# A nanobody against a Bacillus exonuclease domain

An aspartate sits on a strand at the center of this site, with glutamates on one side and hydrophobic side chains on the other. It belongs to the target, an exonuclease domain-containing protein from the Bacillus cereus group. No binder here has been made or tested, and all structures and binding effects are predictions.

Target: MDRDQFVLLDTETIGLTLTDQIIEISVIDLNGNILLNSLVKPTINIPAEAASIHGITNAMVHDAPSWKAIYKELREVTVGKTLLIYNDEYDIGMIENTCIANKIEFKNLRILNPNVL

Starting nanobody: QVQLQESGGGLVQAGGSLRLSCAASGRTFFTSRMGWFRQAPGKEREFVAAIRLLRGITKYVDSVKGRFTISRDNSKNTVYLEMNSLKPEDTAVYYCGARDFGGSGFTSVSAYAYWGQGTQVTVSS

Co-folded model of the target and the binder:
């Protein structure tokens, strides 16, 4: 497999429920180059209790890009590439939830879970 | 595979300071978050401080805010914990934890897949 066809994804969400949204997303390649690294402004307030867990506050995301802008960038940096995701059900679910919350059609991403190889 | 080595622990009088280091080796550029946890005798391992390596966002347990500072030197693959105004209650084995891309969690023990052997911090009254 060509290492150049793979990327890694990391996210943070408001909470862990099905209605929670991504508030931080990062994408790197297998050489460590940063392809995407952004906060995301959610469509709802971040509860203080959630912020006490992950450290991301409403003040921090106040001027962050919307998910619409970030999802477009996510699609662009993943074109022709496969996302390596160890906890794929969780991470893909959060992308889908965030698309739903922002009224954006979720489009399938090419994914490989390294644990099933 | 990431290996973690803590250093900098020791015995210090109350009010004193220590600087802990956690050097990471192996496939470290997959690491997205690192943290410090501590375990006092008879207690569960508890969160102290954590840092998101790409953006530098930090979080601290309330009992150490203003006294402890977590920082990183990505060129050395090393995370530090500067501990000031130490109290006897800070006595514990301090562990460094690391988590790769693709997981969730920041301040919980279960969020971290790799652990060092720990370094003892003892604060005398």
């Amino acid at each position: 497999m060509d290492r150049d066809q793979f990327v890694l994804l990391d996210t943070e969400t408001i909470g862990l429920t099905l209605t929670d949204q991504i508030i931080e997303i990062s994408v790197i390649d297998l050489n460590g180059n940063i392809l995407l690294n952004s906060l995301v402004k959610p469509t709802i307030n971040i509860p203080a209790e959630a912020a006490s867990i992950h450290g991301i506050t409403n003040a921090m995301v106040h001027d962050a890009p919307s998910w619409k802008a970030i999802y477009k960038e996510l699609r662009e940096v993943t074109v022709g590439k496969t996302l390596l995701i160890y906890n794929d059900e969780y991470d893909i679910g959060m992308i889908e939830n965030t698309c739903i919350a922002n009224k954006i059609e979720f489009k399938n991403l090419r994914i490989l879970n390294p644990n099933v190889l | 595979q990431v290996q973690l080595q803590e250093s900098g622990g020791g015995l210090v009088q109350a009010g004193g300071s220590l600087r802990l280091s956690c050097a990471a080796s192996g496939r470290t550029f997959f690491t997205s978050r690192m943290g410090w946890f501590r375990q006092a005798p008879g207690k569960e391992r508890e969160f102290v401080a954590a840092i998101r390596l790409l953006r530098g966002i930090t979080k601290y347990v309330d009992s150490v805010k203003g006294r402890f500072t977590i920082s990183r030197d990505n060129s050395k693959n090393t995370v530090y914990l500067e501990m000031n105004s130490l109290k006897p209650e800070d006595t514990a084995v301090y562990y460094c934890g690391a988590r790769d891309f693709g997981g969730s969690g920041f301040t919980s023990v279960s969020a971290y897949a790799y652990w060092g052997q720990g370094t003892q911090v003892t604060v005398s009254s």

Numbering runs sequentially along each chain, with no antibody scheme. The aspartate is target D10. Every swap is in the binder, and each mutant is built on and compared with the running best, initially the starting nanobody.

## R52→K and F101→W

R52 in CDR2 forms salt bridges with target E12 and E24, while F101 in CDR3 rests on target L8, L9, D10, S26 and I28. After these swaps, does predicted binding go down?

Yes, sharply, and no reliable pose emerges. Lysine may not span both glutamates as arginine does, or tryptophan may be too bulky for the strand surface.

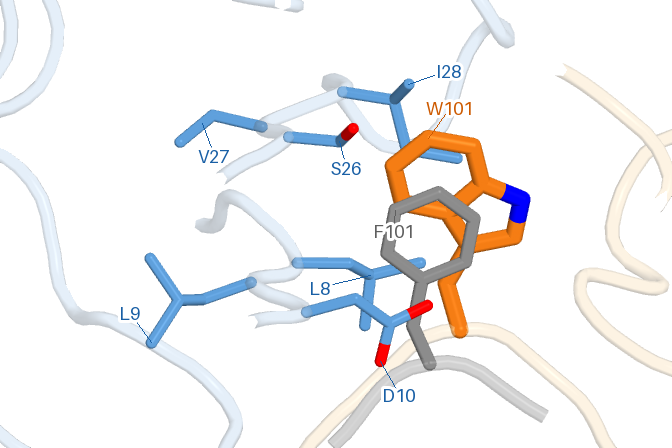
F101→W beside target L8, D10 and I28, with the old side chain gray, the new one orange and target residues blue. Only one of the repeated predictions is pictured each time, with dashes for its possible hydrogen bonds; the text goes by what most predictions agree on, which may be fewer bonds.

## F29→Y, L54→N and S104→Y

F29 in CDR1 lies against target L30, N31 and G32, L54 against target I34 and N37, and S104 against target Y90. Are these swaps likely to reinforce the interaction?

No, they likely undermine it. Y29 meets target L8 and L30, and Y104 reaches target I14, L16 and H54, but N54 only grazes target N37. Lost hydrophobic contact at 54, along with lost hydrogen bonds from binder R55 and K59, may outweigh the gains.

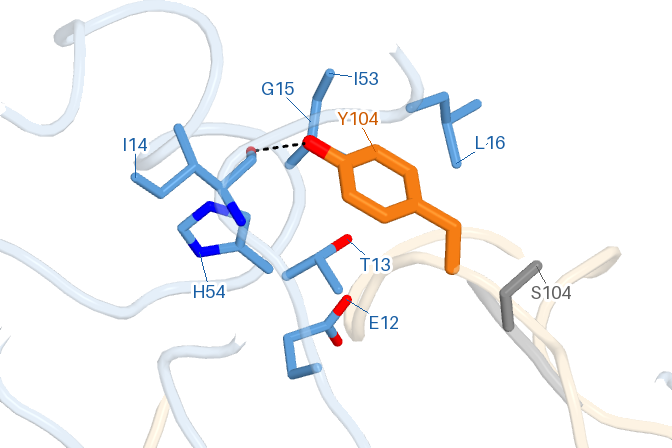
S104→Y near target I14, L16 and H54.

## F29→Y and R55→E

F29 covers target L30 to G32. R55 in CDR2 lies along target E24, N37 and L39, hydrogen bonding to the backbone of N37. How do these swaps affect binding strength?

Predicted strength falls steeply, and the binder cannot be placed with confidence. The previous mutant keeps a pose with Y29, so suspicion falls on E55, which would bring a negative charge close to target E24.

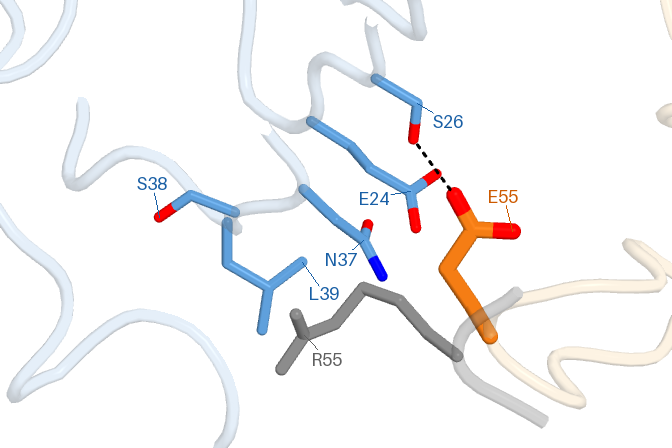
R55→E beside target E24, N37 and L39.

## R33→K, F101→M and G102→K

R33 in CDR1 pairs with target D10 and E12, F101 covers the strands, and the backbone of G102 hydrogen bonds to target L9 and D10. Does modelled binding drop after these swaps?

Yes, a long way, with no dependable pose. All three disturb the surroundings of target D10, and lysine may not fit where glycine approaches so closely.

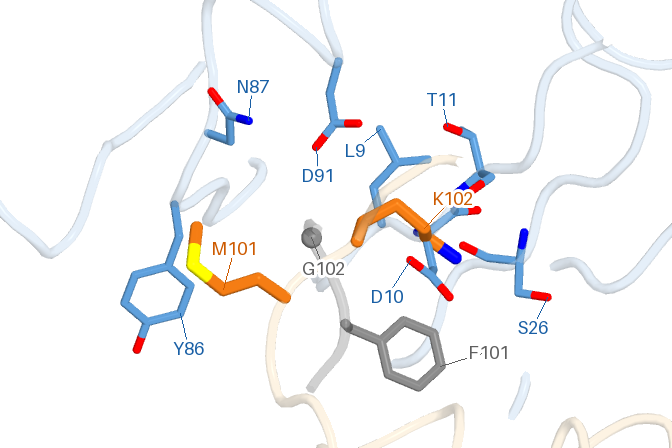
F101→M and G102→K laid onto the earlier pose, near target L9, D10 and T11.

## S32→G and I57→L

S32 in CDR1 hydrogen bonds to target D10, and I57 in CDR2 leans on target I56 and M60. Is a firmer interaction likely?

No, a far weaker one is predicted, and the pose is unresolved. Glycine lacks the hydroxyl that serine offers the aspartate, and leucine's different branching could also spoil the fit.

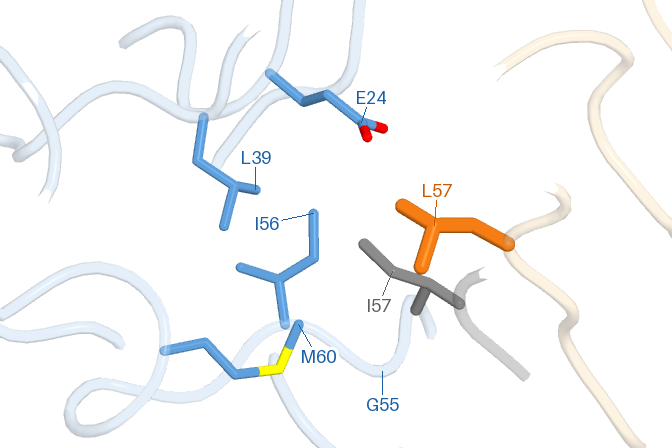
I57→L beside target I56 and M60.

## S32→A and G103→P

S32 bonds to target D10, while G103 in CDR3 brushes target D10, T11 and D91. What happens to binding strength?

It is predicted to decrease greatly, again without a credible pose. Both mutants that remove the S32 hydroxyl fare badly, suggesting that it matters, although proline could itself distort CDR3.

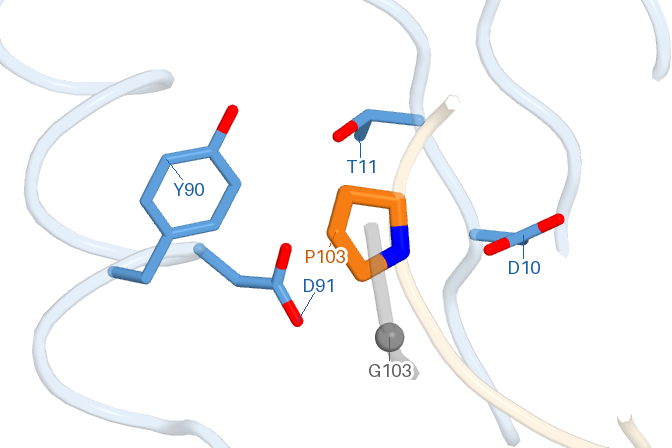
G103→P laid onto the earlier pose, near target D10, T11 and D91.

## R55→L and S104→N

R55 lies along target E24, N37 and L39, and S104 touches target Y90. After these swaps, does predicted binding go down?

No, it goes up, and this mutant becomes the running best. L55 covers the same residues without arginine's backbone bond, while N104 only skims target N87 and Y90. Binder R33 gains a salt bridge to target E24, and the backbone of binder L54 bonds to target N37. Position 55 may need nonpolar bulk more than charge, though neither swap is tried alone.

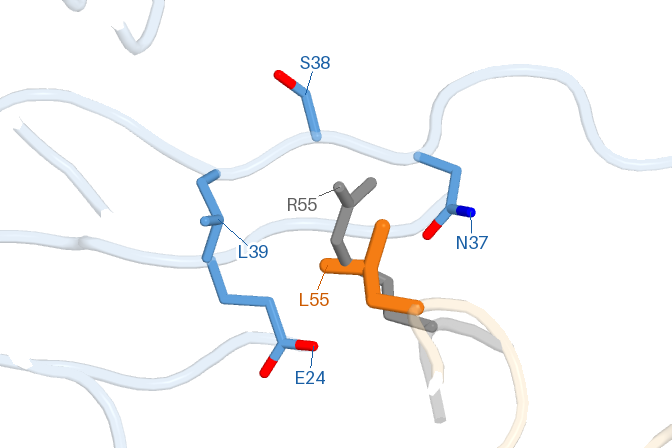
R55→L against target E24, N37 and L39.

## F30→I, N104→S and T107→S

F30 in CDR1 rests on target L8 and L30, N104 skims target Y90, and T107 in CDR3 bonds to the backbone of target I53. Are these swaps likely to reinforce the interaction?

No, they likely weaken it. I30 moves to target I28 and G32, S104 bonds to target D91, and S107 to target E12. Meanwhile binder F101 loses target L9 and binder G102 loses its bond to target D10, so the new contacts may come at the expense of central ones.

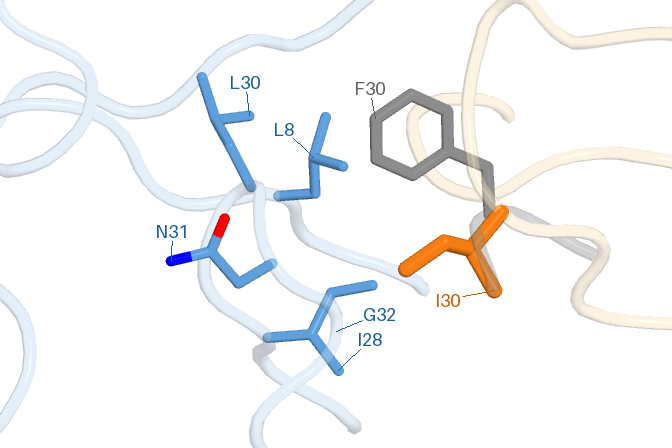
F30→I among target L8, I28, L30 and G32.

## R33→H, L55→Q and I57→S

R33 pairs with target D10, E12 and E24, L55 covers target E24, N37 and L39, and I57 touches target M60. What is the impact on binding strength?

The computed decrease is large, and the pose shifts. H33 hardly reaches target D10, Q55 bonds to target S26, and S57 has no lasting contact. Giving up salt bridges and hydrophobic packing together probably unseats the binder.

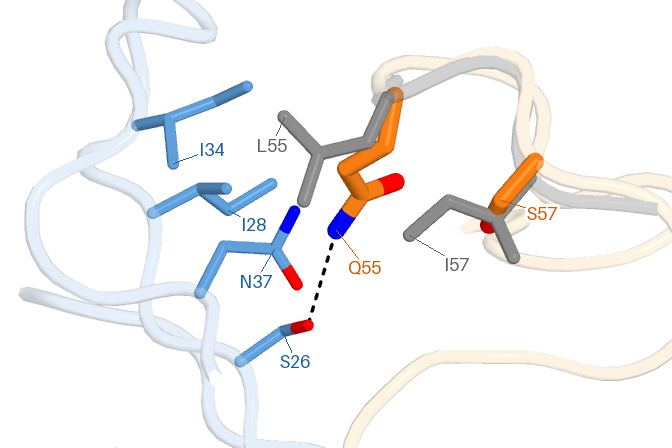
L55→Q and I57→S near target S26, I34 and N37, with the old binder laid onto the new pose.

## F30→A and A111→I

F30 rests on target L8 and L30, whereas A111 in CDR3 makes no consistent contact. Does modelled binding drop?

Yes, greatly. A30 just grazes target L8, and I111 stays off the target. Binder R33 and R99 lose salt bridges to target E24 and D10, respectively. These indirect losses may contribute, but the contacts do not show which swap causes them.

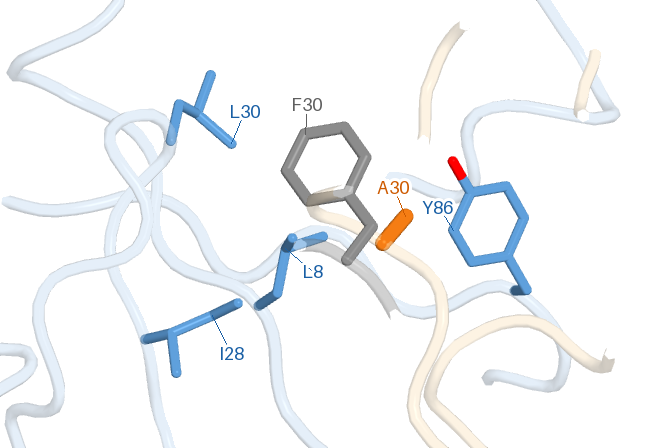
F30→A near target L8, I28 and L30.

## L55→V, F101→L and F106→H

L55 covers target N37 and L39, F101 the strands around target D10, and F106 in CDR3 touches target H54. Is the interaction likely to be strengthened?

No, it is likely much weaker, and no convincing pose appears. Valine and leucine remain hydrophobic but may underfill their places, and histidine's share is unknown.

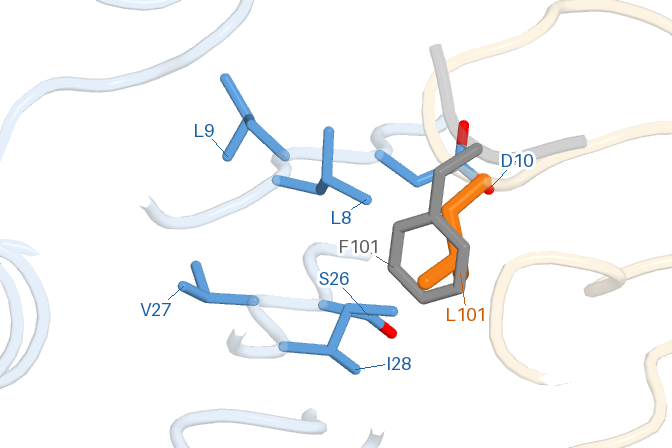
F101→L laid onto the earlier pose, over target L8, D10 and I28.

## F29→A, F30→N and L55→D

F29 and F30 cover the patch around target L30, and L55 lies beside target E24. How does binding strength respond?

Predicted strength falls heavily, leaving the pose uncertain. CDR1 loses both rings, and D55, like E55 earlier, would probably repel target E24.

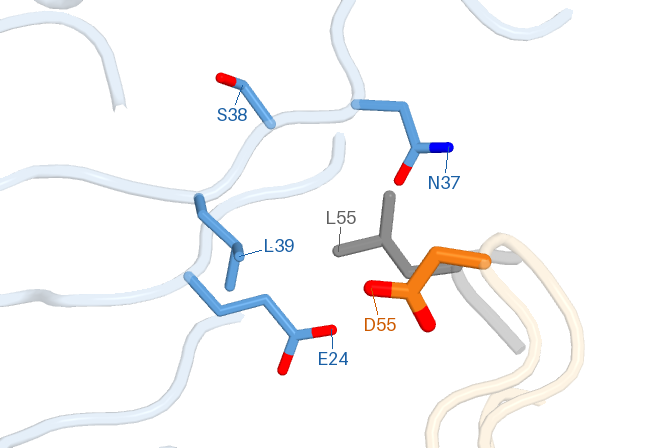
L55→D laid onto the earlier pose, beside target E24, N37 and L39.

## F106→L, S108→T and A111→I

F106 touches target H54, while S108 and A111, also in CDR3, have no regular contacts. After these swaps, does predicted binding go down?

No, it rises, making this the running best. L106 keeps target H54 and adds a backbone-to-backbone bond with target I53, which T108 brushes. I111 remains out of contact. Binder N104 now engages target E12, T13 and L16, though binder R33 loses target T11, E12 and E24. CDR3 may simply settle better against the helix.

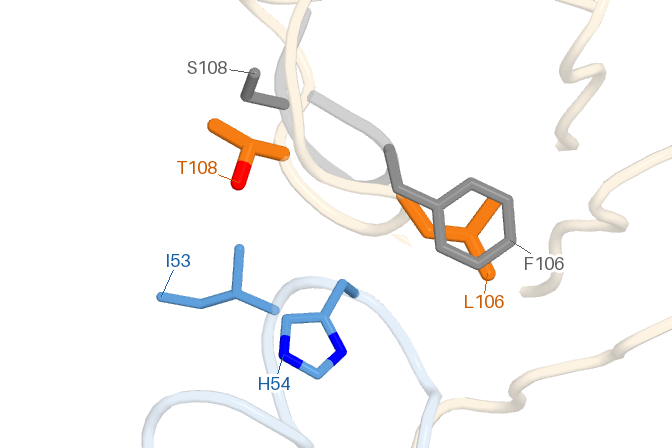
F106→L and S108→T beside target I53 and H54.

## R27→Y and G102→L

R27 in CDR1 has no persistent contact, and the backbone of G102 bonds to target D10. Are these swaps likely to reinforce the interaction?

No, they likely undermine it severely. Y27 stays clear of the target, while L102 loses the bond and scarcely meets target D10. As with lysine earlier, a side chain at 102 plausibly holds the loop off the strand.

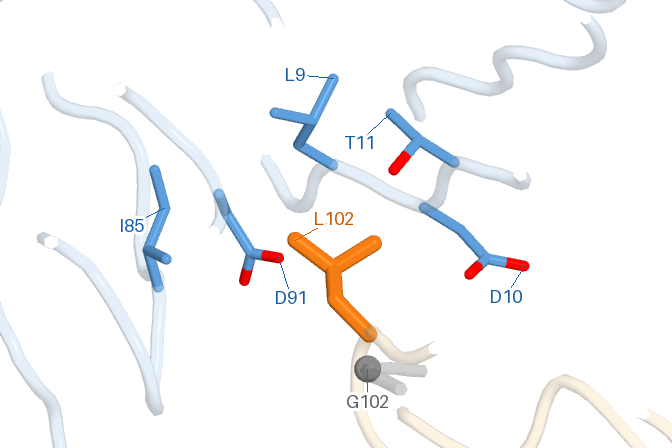
G102→L near target L9, D10 and T11.

## F101→R, N104→F and L106→Q

F101 rests on target L8, L9, D10 and I28, N104 hydrogen bonds to target E12, T13 and Y90, and L106 meets target I53 and H54. What is the effect on binding strength?

A large decrease is predicted, with no trustworthy pose. The swaps probably mismatch the surface, putting charge on a largely hydrophobic patch and a ring among hydrogen-bonding partners.

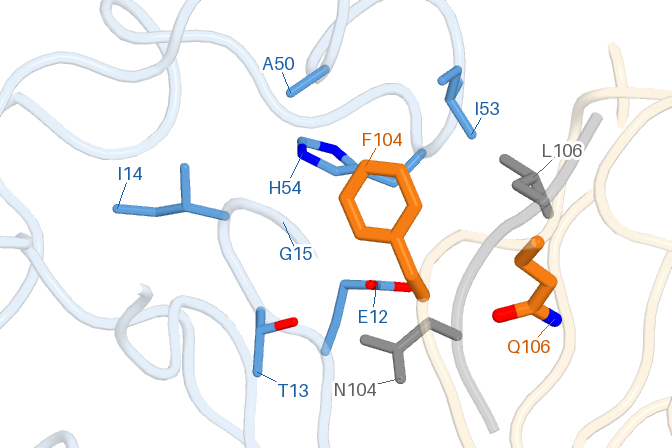
N104→F and L106→Q near target E12, T13, I53 and H54.

## F30→A, T31→I and L54→M

F30 rests on target L8 and L30, its neighbor T31 has no stable contact, and the backbone of L54 bonds to target N37. Does modelled binding drop?

No, it improves, and this mutant becomes the running best. M54 keeps the bond and nestles against target S26, I34 and N37. A30 grazes target L8 and I28, I31 stays off the target, and binder F29 gains target I28. Methionine's flexible reach is a plausible cause. F30→A also appears in a much poorer mutant, so its effect may depend on the accompanying swaps.

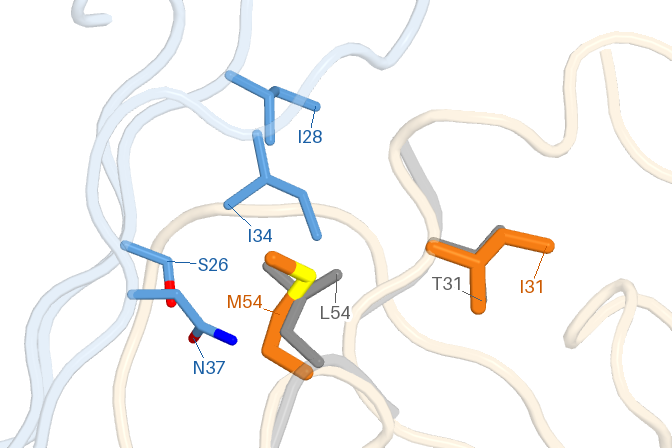
L54→M and T31→I, with target S26, I28, I34 and N37.

## F29→R, L106→F and T108→I

F29 covers target I28, L30 and G32, L106 meets target I53 and H54, and T108 brushes target I53. Is a firmer interaction likely?

No, a far weaker one is predicted, and the binder finds no clear pose. Earlier designs hold a pose with F106, which points toward the other swaps. With F30 gone, arginine at 29 may leave the hydrophobic patch poorly covered.

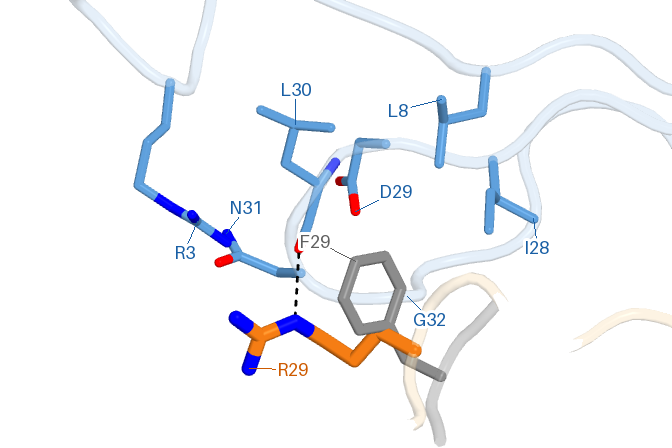
F29→R near target R3, I28 and L30.

## What this target wants

The overall best carries F30→A, T31→I, L54→M, R55→L, S104→N, F106→L, S108→T and A111→I. It has a confidently modelled interface and is predicted to bind far better than the start.

Final nanobody: QVQLQESGGGLVQAGGSLRLSCAASGRTFAISRMGWFRQAPGKEREFVAAIRLMLGITKYVDSVKGRFTISRDNSKNTVYLEMNSLKPEDTAVYYCGARDFGGNGLTTVSIYAYWGQGTQVTVSS

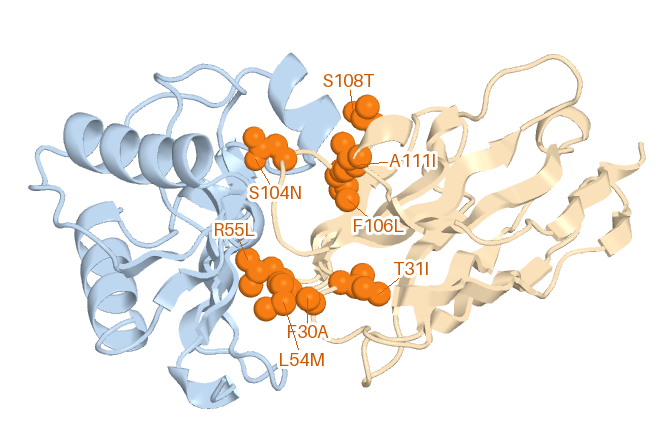
The final complex, with the target pale blue, the binder pale orange and side chains that differ from the start as orange spheres.

Because swaps always come in groups, preferences at single positions are inferences. At the acidic center, the predictions favor binder S32, R33 and the backbone of G102 facing target D10, with binder R52 bridging target E12 and E24.

Around that center they favor hydrophobic side chains: binder F101 over target L8 and I28, F29 on target L30, M54 by target I34, L55 on target L39 and I57 on target M60. Further along CDR3, they favor N104 bonding to target Y90, with L106 and T107 making backbone bonds to target I53.

They disfavor acids at binder position 55, bulky side chains at 102 and loss of the hydroxyl at 32. Even conservative replacements of R33, R52 or F101 appear only in mutants predicted to bind far worse.